Nanobody variants against ScpB

A loop proline sat in the middle of the site on ScpB, a subunit of the SMC-Scp complex, with hydrophobic side chains and several arginines around it. All structures and changes in binding described here came from computation, and none was measured at the bench.

Target sequence: MNEDHLARVQAIAEAALLAAGKPLSLEQLRELFVEDERPSRQVMEHVLVQLDKACEGRGFELKKVASGYRLQVREELAPWVGRLFEEKPQRYSRALLETLALIAYRQPITRGEIEDIRGVTVSSNIIRTLLEREWVRVVGHRDVPGRPAMYATTRQFLDYFNLTGLDELPPLSEVRDLEEIGREIERNIQGEIQFESSQNDSSDDPGQPGDNQAAESEQTLH

Starting nanobody, numbered sequentially along the chain like the target: QVQLVETGGGLVQPGGSLRLSCTASGFSVKYQWMNWVRQAPGKGLEWLSGIGPRGGETYYVDSVKGRFTISRDNAKNTLYLQMNSLQPDDTAVYFCARSLVVGLGDIDDMEYWGQGTQVTVSS

Here is the predicted structure of the unmutated complex.
């Protein structure tokens, strides 16, 4: 009965996702329609399931991330498509990825708590890079001497790593360690065409203890 | 489908206590930032409390510290707010909310909301 209308909604949603070049929320997709013809959330969700099915066998897929839905190149095709851009995917040091993973799993967490768990100092450059990419933000200060900043992940972290929420992080196991988790996170981004917020060559592993004069508590929230 | 359903509201006298519950479906409360927010009559939304993923570190706005306690039961997938020493100023609709990221006081980080439960404190 409504198949012609559903097909039109699907076509409009597909066109919007293609044109936007960024994730669109379910509500943003619904707002494309005037109030009299606006699909319900359930109808739009059904349409998106059908759109995803229509992407089977195609070079792109519909991906749900924290900020909504987007069309993206399938991971396995990135080696060919990446050649269009002459630019290689951003590579991040293992220490950065391990630090990021630890923040994601143990947030909110301080730099000192990260160092205690990893058994090594955390470079100020790593923390700065995570803040500059907006994968991590300061969310408060621990009530201990020094009032160290507490870090947590952001919505941009979730979007960049193709996650809808923290519950999609790889599960920890008895035999896994932070290095292995960091490798899984890196693998999740290797097949993706990266956009502006992830392009930074300064992420080579600094690894070394840094001068602690870096301003790591620029922003405080309670 | 993500859903949050609050229960436990009602009428209580000043100095009394209530325990609100928020049952979640479609996701695990263990792995998310979960929050309580209220809206007093004619007022905007006020964040009250949050609990972080896994470890359950808890955070409160100053006006409820020491009176309210946020907790969760991962086996029942349920968030709680124990409210003690209630005052007339606590009269509001109380919502639980999931945030995708840290939701420590930032209403704009809340992505899913319950329908709310009314709490009325009057003599």
């Amino acid at each position: 009965m409504n198949e012609d209308h559903l097909a039109r909604v699907q076509a409009i949603a597909e066109a919007a996702l293609l044109a936007a070049g960024k994730p669109l929320s379910l509500e943003q997709l619904r707002e494309l329609f005037v109030e009299d013809e606006r699909p319900s959330r359930q109808v739009m969700e059904h349409v998106l399931v059908q759109l995803d099915k229509a992407c089977e066998g195609r070079g792109f897929e519909l991906k749900k991330v924290a900020s909504g839905y987007r069309l993206q190149v399938r991971e396995e095709l990135a080696p060919w498509v990446g050649r269009l851009f002459e630019e290689k995917p951003q590579r991040y040091s293992r220490a950065l990825l391990e630090t990021l993973a630890l923040i994601a799993y143990r947030q909110p967490i301080t730099r000192g708590e990260i160092e205690d768990i990893r058994g090594v100092t955390v470079s100020s450059n790593i923390i700065r890079t995570l803040l500059e990419r907006e994968w991590v933000r300061v969310v408060g200060h621990r009530d201990v001497p020094g009032r160290p900043a507490m870090y947590a992940t952001t919505r941009q972290f979730l979007d960049y790593f193709n996650l809808t929420g923290l519950d999609e992080l790889p599960p920890l196991s008895e035999v896994r360690d932070l290095e292995e988790i960091g490798r899984e996170i890196e693998r999740n981004i290797q097949g993706e065409i990266q956009f502006e917020s992830s392009q930074n060559d300064s992420s080579d592993d600094p690894g070394q203890p840094g001068d602690n004069q870096a301003a790591e508590s620029e922003q405080t929230l309670h | 489908q993500v859903q949050l359903v609050e229960t436990g509201g009602g009428l209580v006298q000043p100095g009394g206590s209530l325990r609100l519950s928020c049952t979640a479906s479609g996701f695990s409360v263990k792995y998310q930032w979960m929050n309580w927010v209220r809206q007093a009559p004619g007022k905007g939304l006020e964040w009250l409390s949050g609990i972080g993923p896994r470890g359950g570190e808890t955070y409160y706005v100053d006006s409820v510290k020491g009176r309210f306690t946020i907790s969760r039961d991962n086996a029942k997938n349920t968030l709680y707010l124990q409210m003690n020493s209630l005052q007339p100023d606590d009269t509001a609709v109380y919502f639980c909310a999931r945030s995708l990221v840290v939701g420590l006081g930032d209403i704009d980080d809340m992505e899913y909301w319950g329908q709310g439960t009314q709490v009325t404190v009057s003599s």

That proline was P108. In the starting model, the first baseline, binder W33 and Y59 rested against it. Binder E57 and D109 formed salt bridges with target R142 and R137, respectively, and CDR3 presented the hydrophobic run L100, V101 and V102.

For the V102P variant, the predicted affinity declined. Valine had made a backbone hydrogen bond to target R137 while lying against V139 and A152. Proline restricts the backbone and may have distorted CDR3, but the variant could not be placed reliably enough to tell.

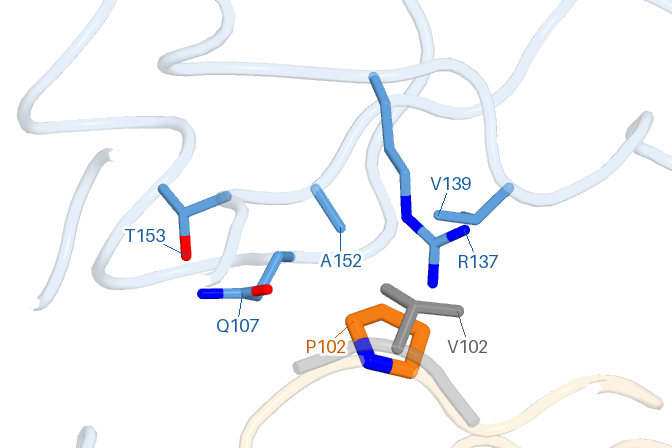
V102P near target R137, V139 and A152, with the old side chain in gray, the new one in orange and target residues in blue. Each close-up shows one of several predicted models, with close polar atoms joined by dashes; only those that persist from model to model count as bonds in the text.

Following G52T, predicted binding was greatly enhanced. The CDR2 glycine had made no lasting contact, whereas threonine reached target P108, probably filling space beside the ring. Binder R54 gained a hydrogen bond to the target L166 backbone, V102 exchanged target V139 for Q107 and P108, and W33 left P108. This design became the baseline.

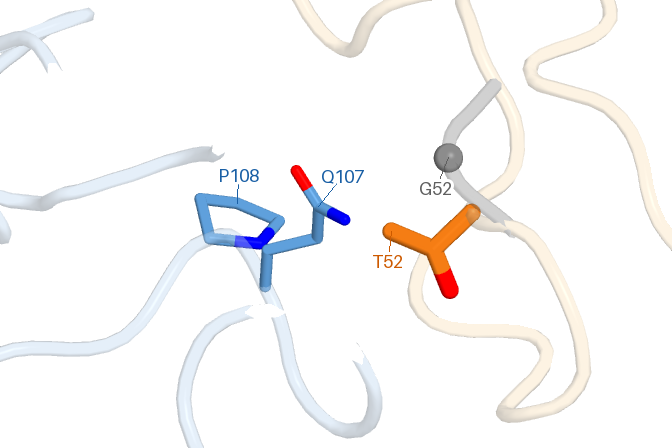
G52T beside target Q107 and P108.

Our model suggested that Y31W hindered recognition of the target. Either CDR1 ring lay against target D167, so the larger indole found no new partner, and binder R54 lost its bond to the target L166 backbone. The added bulk may have disturbed neighbouring CDR2.

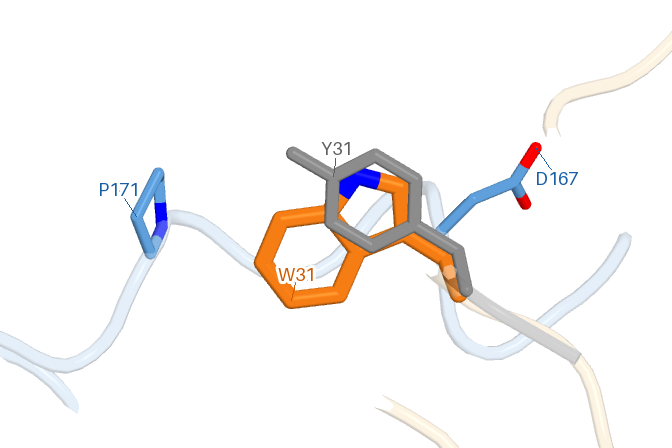
Y31W with target D167 and P171.

For V102P on the G52T baseline, the computed affinity fell. Proline kept the backbone hydrogen bond to target R137 and the contact with A152, but lost Q107 and P108. The nanobody shifted, returning W33 to target P108 and breaking the bond from R54 to target L166. A poorer fit of the loop could explain both proline results.

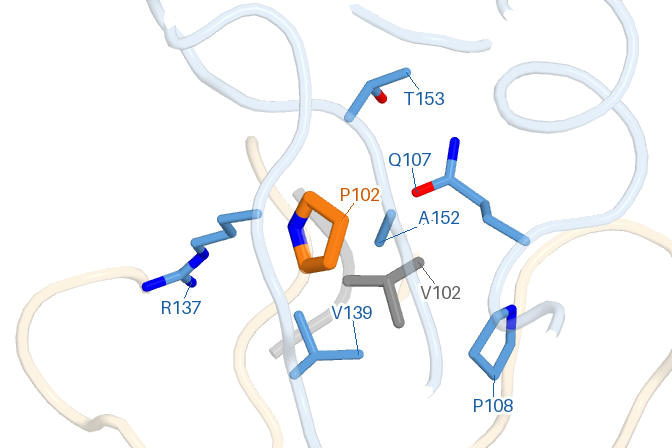
V102P among target Q107, P108, R137 and A152.

Following R54K, modelled binding was reduced. The CDR2 arginine had leaned on target Y105 and donated hydrogen bonds to the backbone of L166 and L169, while lysine only grazed P171 and L172. Binder D109 gained a backbone hydrogen bond to target R155. Positive charge alone apparently could not replace the flat, donor-rich guanidinium group.

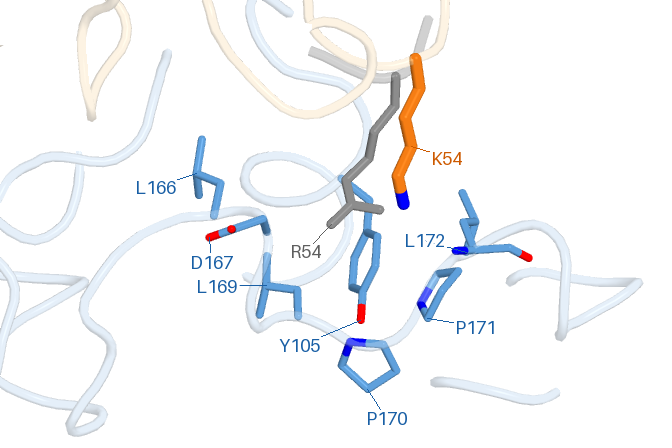
R54K with target Y105, L166, L169, P171 and L172.

The model indicated that V101W strongly hindered recognition. In CDR3, valine had fitted against target T154 and R155; tryptophan kept T154 but traded R155 for R137. Hydrogen bonds from binder R54 to the target L169 backbone and binder Y59 to target R142 disappeared, and V102 left target Q107. Such scattered losses suggested that the indole was too large for this spot.

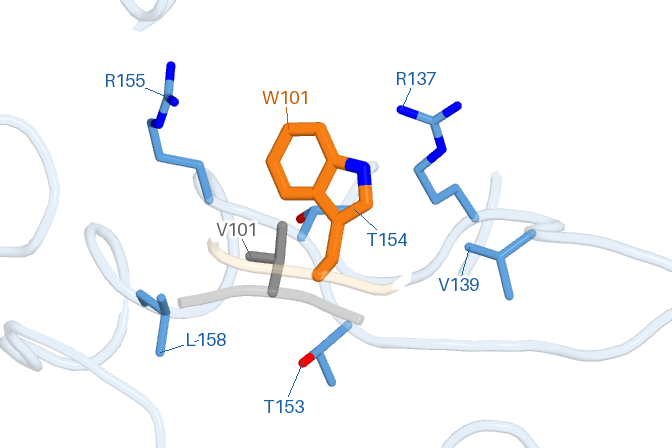
V101W near target R137, T154 and R155.

For the T52L/L100I/L104I variant, the predicted affinity declined. Leucine at 52 still met target P108, position 100 moved from target A66 to R155, and position 104 stayed at the fringe of target V139 and M150. Binder D109 gained a salt bridge to R155, but R54 lost its hold on target Y105, L166 and L169. That loss may have mattered most, though no single substitution could be blamed.

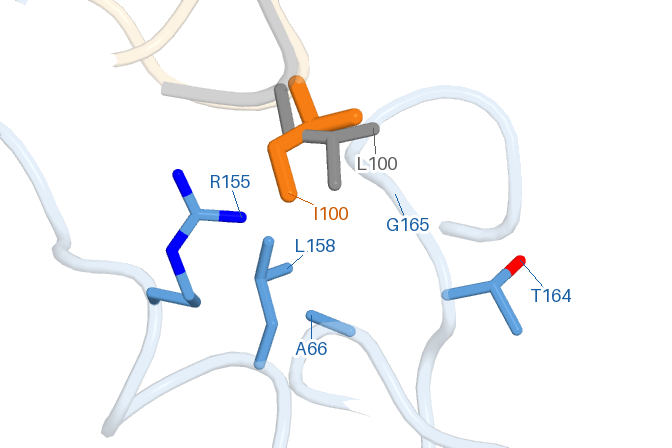
L100I with target A66, R155 and L158.

Following E111D, computed binding was enhanced. The substitution shortened a CDR3 side chain while keeping its charge. Neither residue touched the target consistently, so the contacts did not explain the gain. The baseline became G52T/E111D.

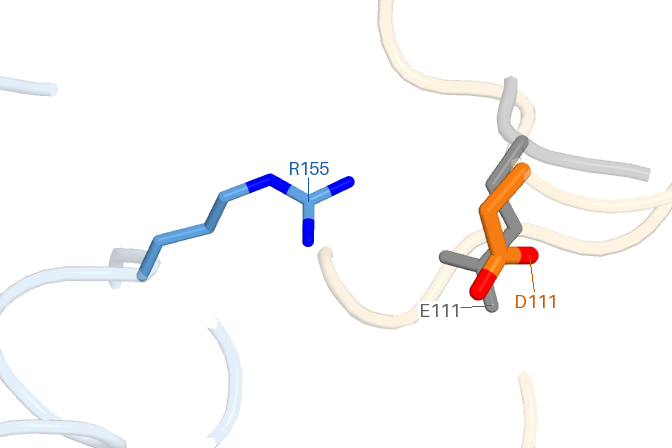
E111D shown with target R155.

Our model suggested that R54Y/V101Y/V102Q severely hindered recognition. In the baseline, R54 had engaged target Y105, L166 and L169, and the valines had met target T154, R155, Q107, P108 and A152. The variant had no dependable placement. Losing the guanidinium and replacing compact valines with larger, more polar groups could each have contributed.

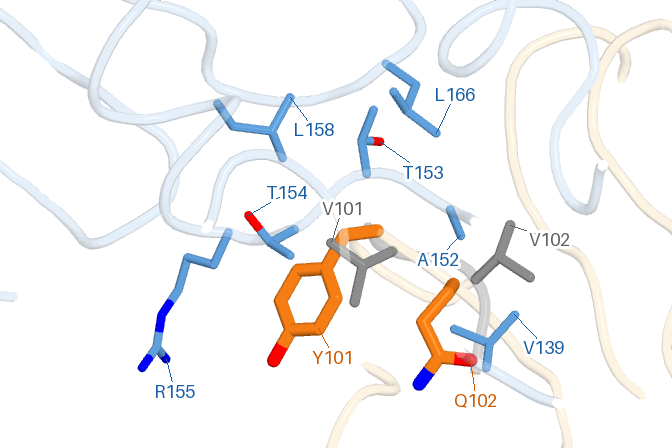
V101Y and V102Q near target V139, A152, T154 and R155.

For the G55T variant, the expected affinity held about steady. Threonine reached target R106 from a CDR2 position where glycine had had no regular partner. The added contact brought no clear benefit, and the baseline kept glycine.

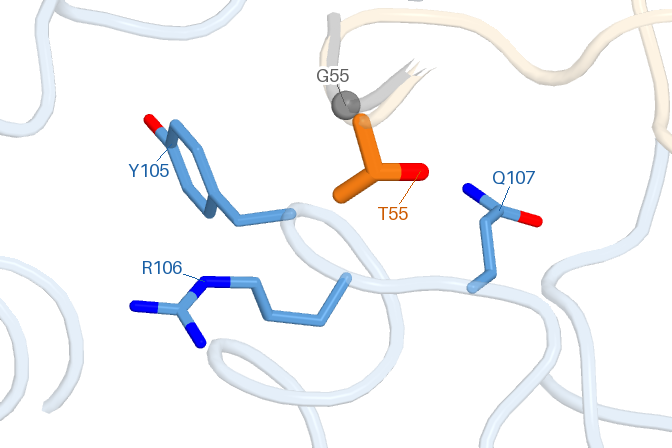
G55T beside target Y105, R106 and Q107.

Following T52Y/R54L/Y59Q, predicted binding was sharply reduced. Tyrosine at 52 spanned target P108 and V139. Leucine at 54 kept target Y105, but its side chain could not hydrogen-bond to L166. Glutamine at 59 gave up target P108 and the bond to R142, only brushing V139 and M150. Binder E57 moved against P108 as V102 left it. The lost CDR2 interactions probably outweighed the new ones, though the substitutions were not separated.

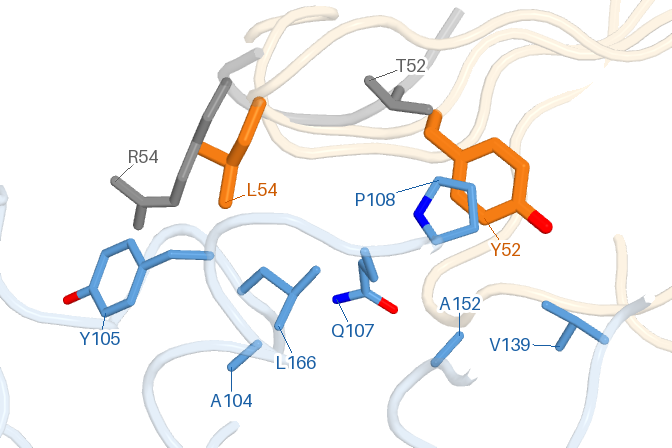
R54L and T52Y with target Y105, P108, V139 and L166.

The model indicated that Q32N/R54M/E57F greatly hindered recognition, and it yielded no trustworthy arrangement of the complex. Q32 had only skimmed target D167, but R54 had bonded to the target L166 backbone and E57 had paired with target R142. Methionine and phenylalanine could supply neither polar interaction, a plausible joint cause.

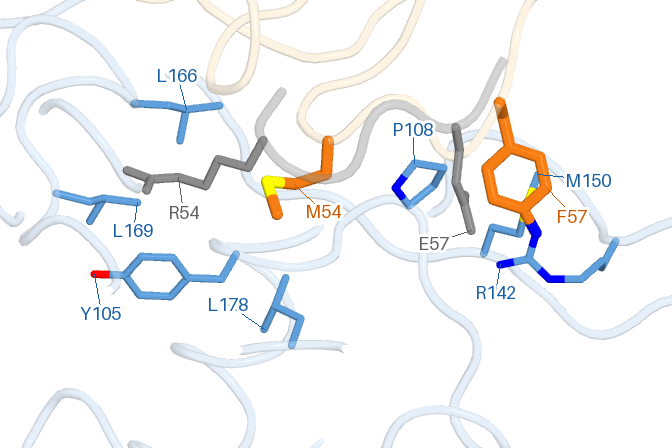
R54M and E57F with target Y105, R142, L166 and L169.

For the Q32F variant, the modelled affinity was essentially unchanged. The CDR1 phenyl ring made fuller contact with target D167 than glutamine had. Binder L100 gained target R155 and L158, while P53 lost target L166. These changes may have offset each other, and the baseline stayed as it was.

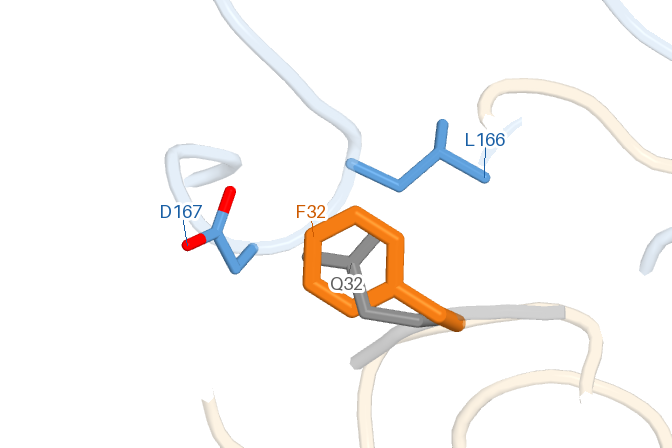
Q32F near target L166 and D167.

Following Q32F/G55T/Y59W, predicted binding was enhanced, and all three substitutions were kept. F32 lay against target D167 and T55 against target R106, as they had singly. Tryptophan at 59 retained target P108 and exchanged tyrosine's hydrogen bond to R142 for contact with M150. Because the other two had been neutral alone, the broader ring was a likely contributor, but Y59W was never tested separately and the gain may have needed the combination.

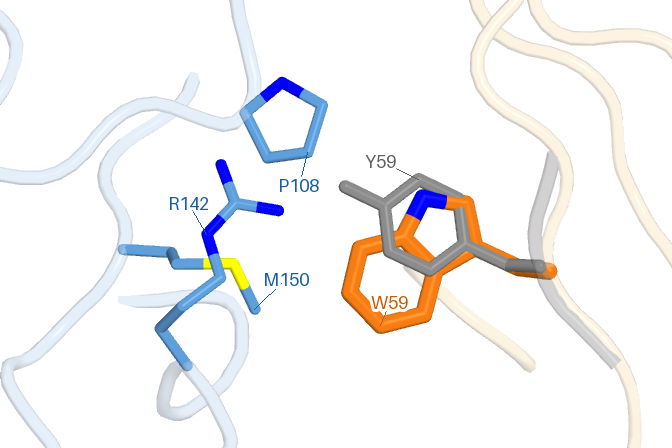
Y59W with target P108, R142 and M150.

The best design overall was Q32F/G52T/G55T/Y59W/E111D. It was predicted to bind far better than the start, with moderate confidence in the modelled interface.

Its sequence: QVQLVETGGGLVQPGGSLRLSCTASGFSVKYFWMNWVRQAPGKGLEWLSGITPRTGETWYVDSVKGRFTISRDNAKNTLYLQMNSLQPDDTAVYFCARSLVVGLGDIDDMDYWGQGTQVTVSS

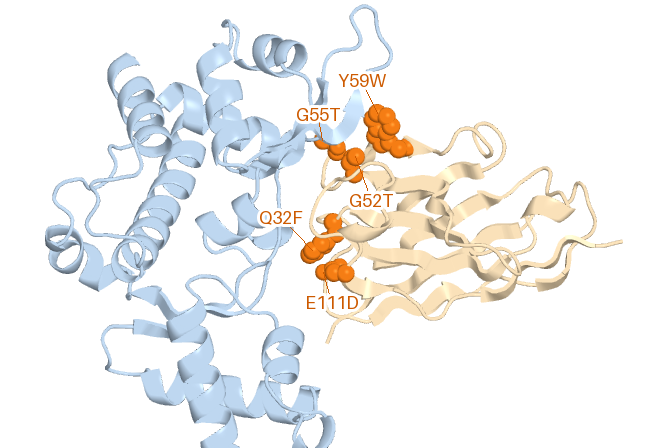
The whole complex, with ScpB in pale blue, the nanobody in pale orange and side chains that differ from the start as orange spheres.

Taken together, the predictions favored surrounding target P108 with a compact threonine at binder position 52, an aromatic ring at 59 and valine at 102. They favored arginine at 54, able both to lie against target Y105 and to hydrogen-bond to the L166 backbone, and a small hydrophobic residue at 101 against target T154 and R155. The best design also retained acidic residues at 57 and 109 opposite target R142 and R137, although neither was varied alone. Aspartate was preferred to glutamate at 111 for reasons the contacts left open, while phenylalanine at 32 and threonine at 55 were tolerated.

The predictions argued against proline at 102, tryptophan at 31 or 101, and replacing R54, even with lysine. Larger residues at 52 appeared only in combinations that fared worse. Added bulk seemed acceptable mainly where it left R54 bonded to the target backbone and the CDR3 valines in place.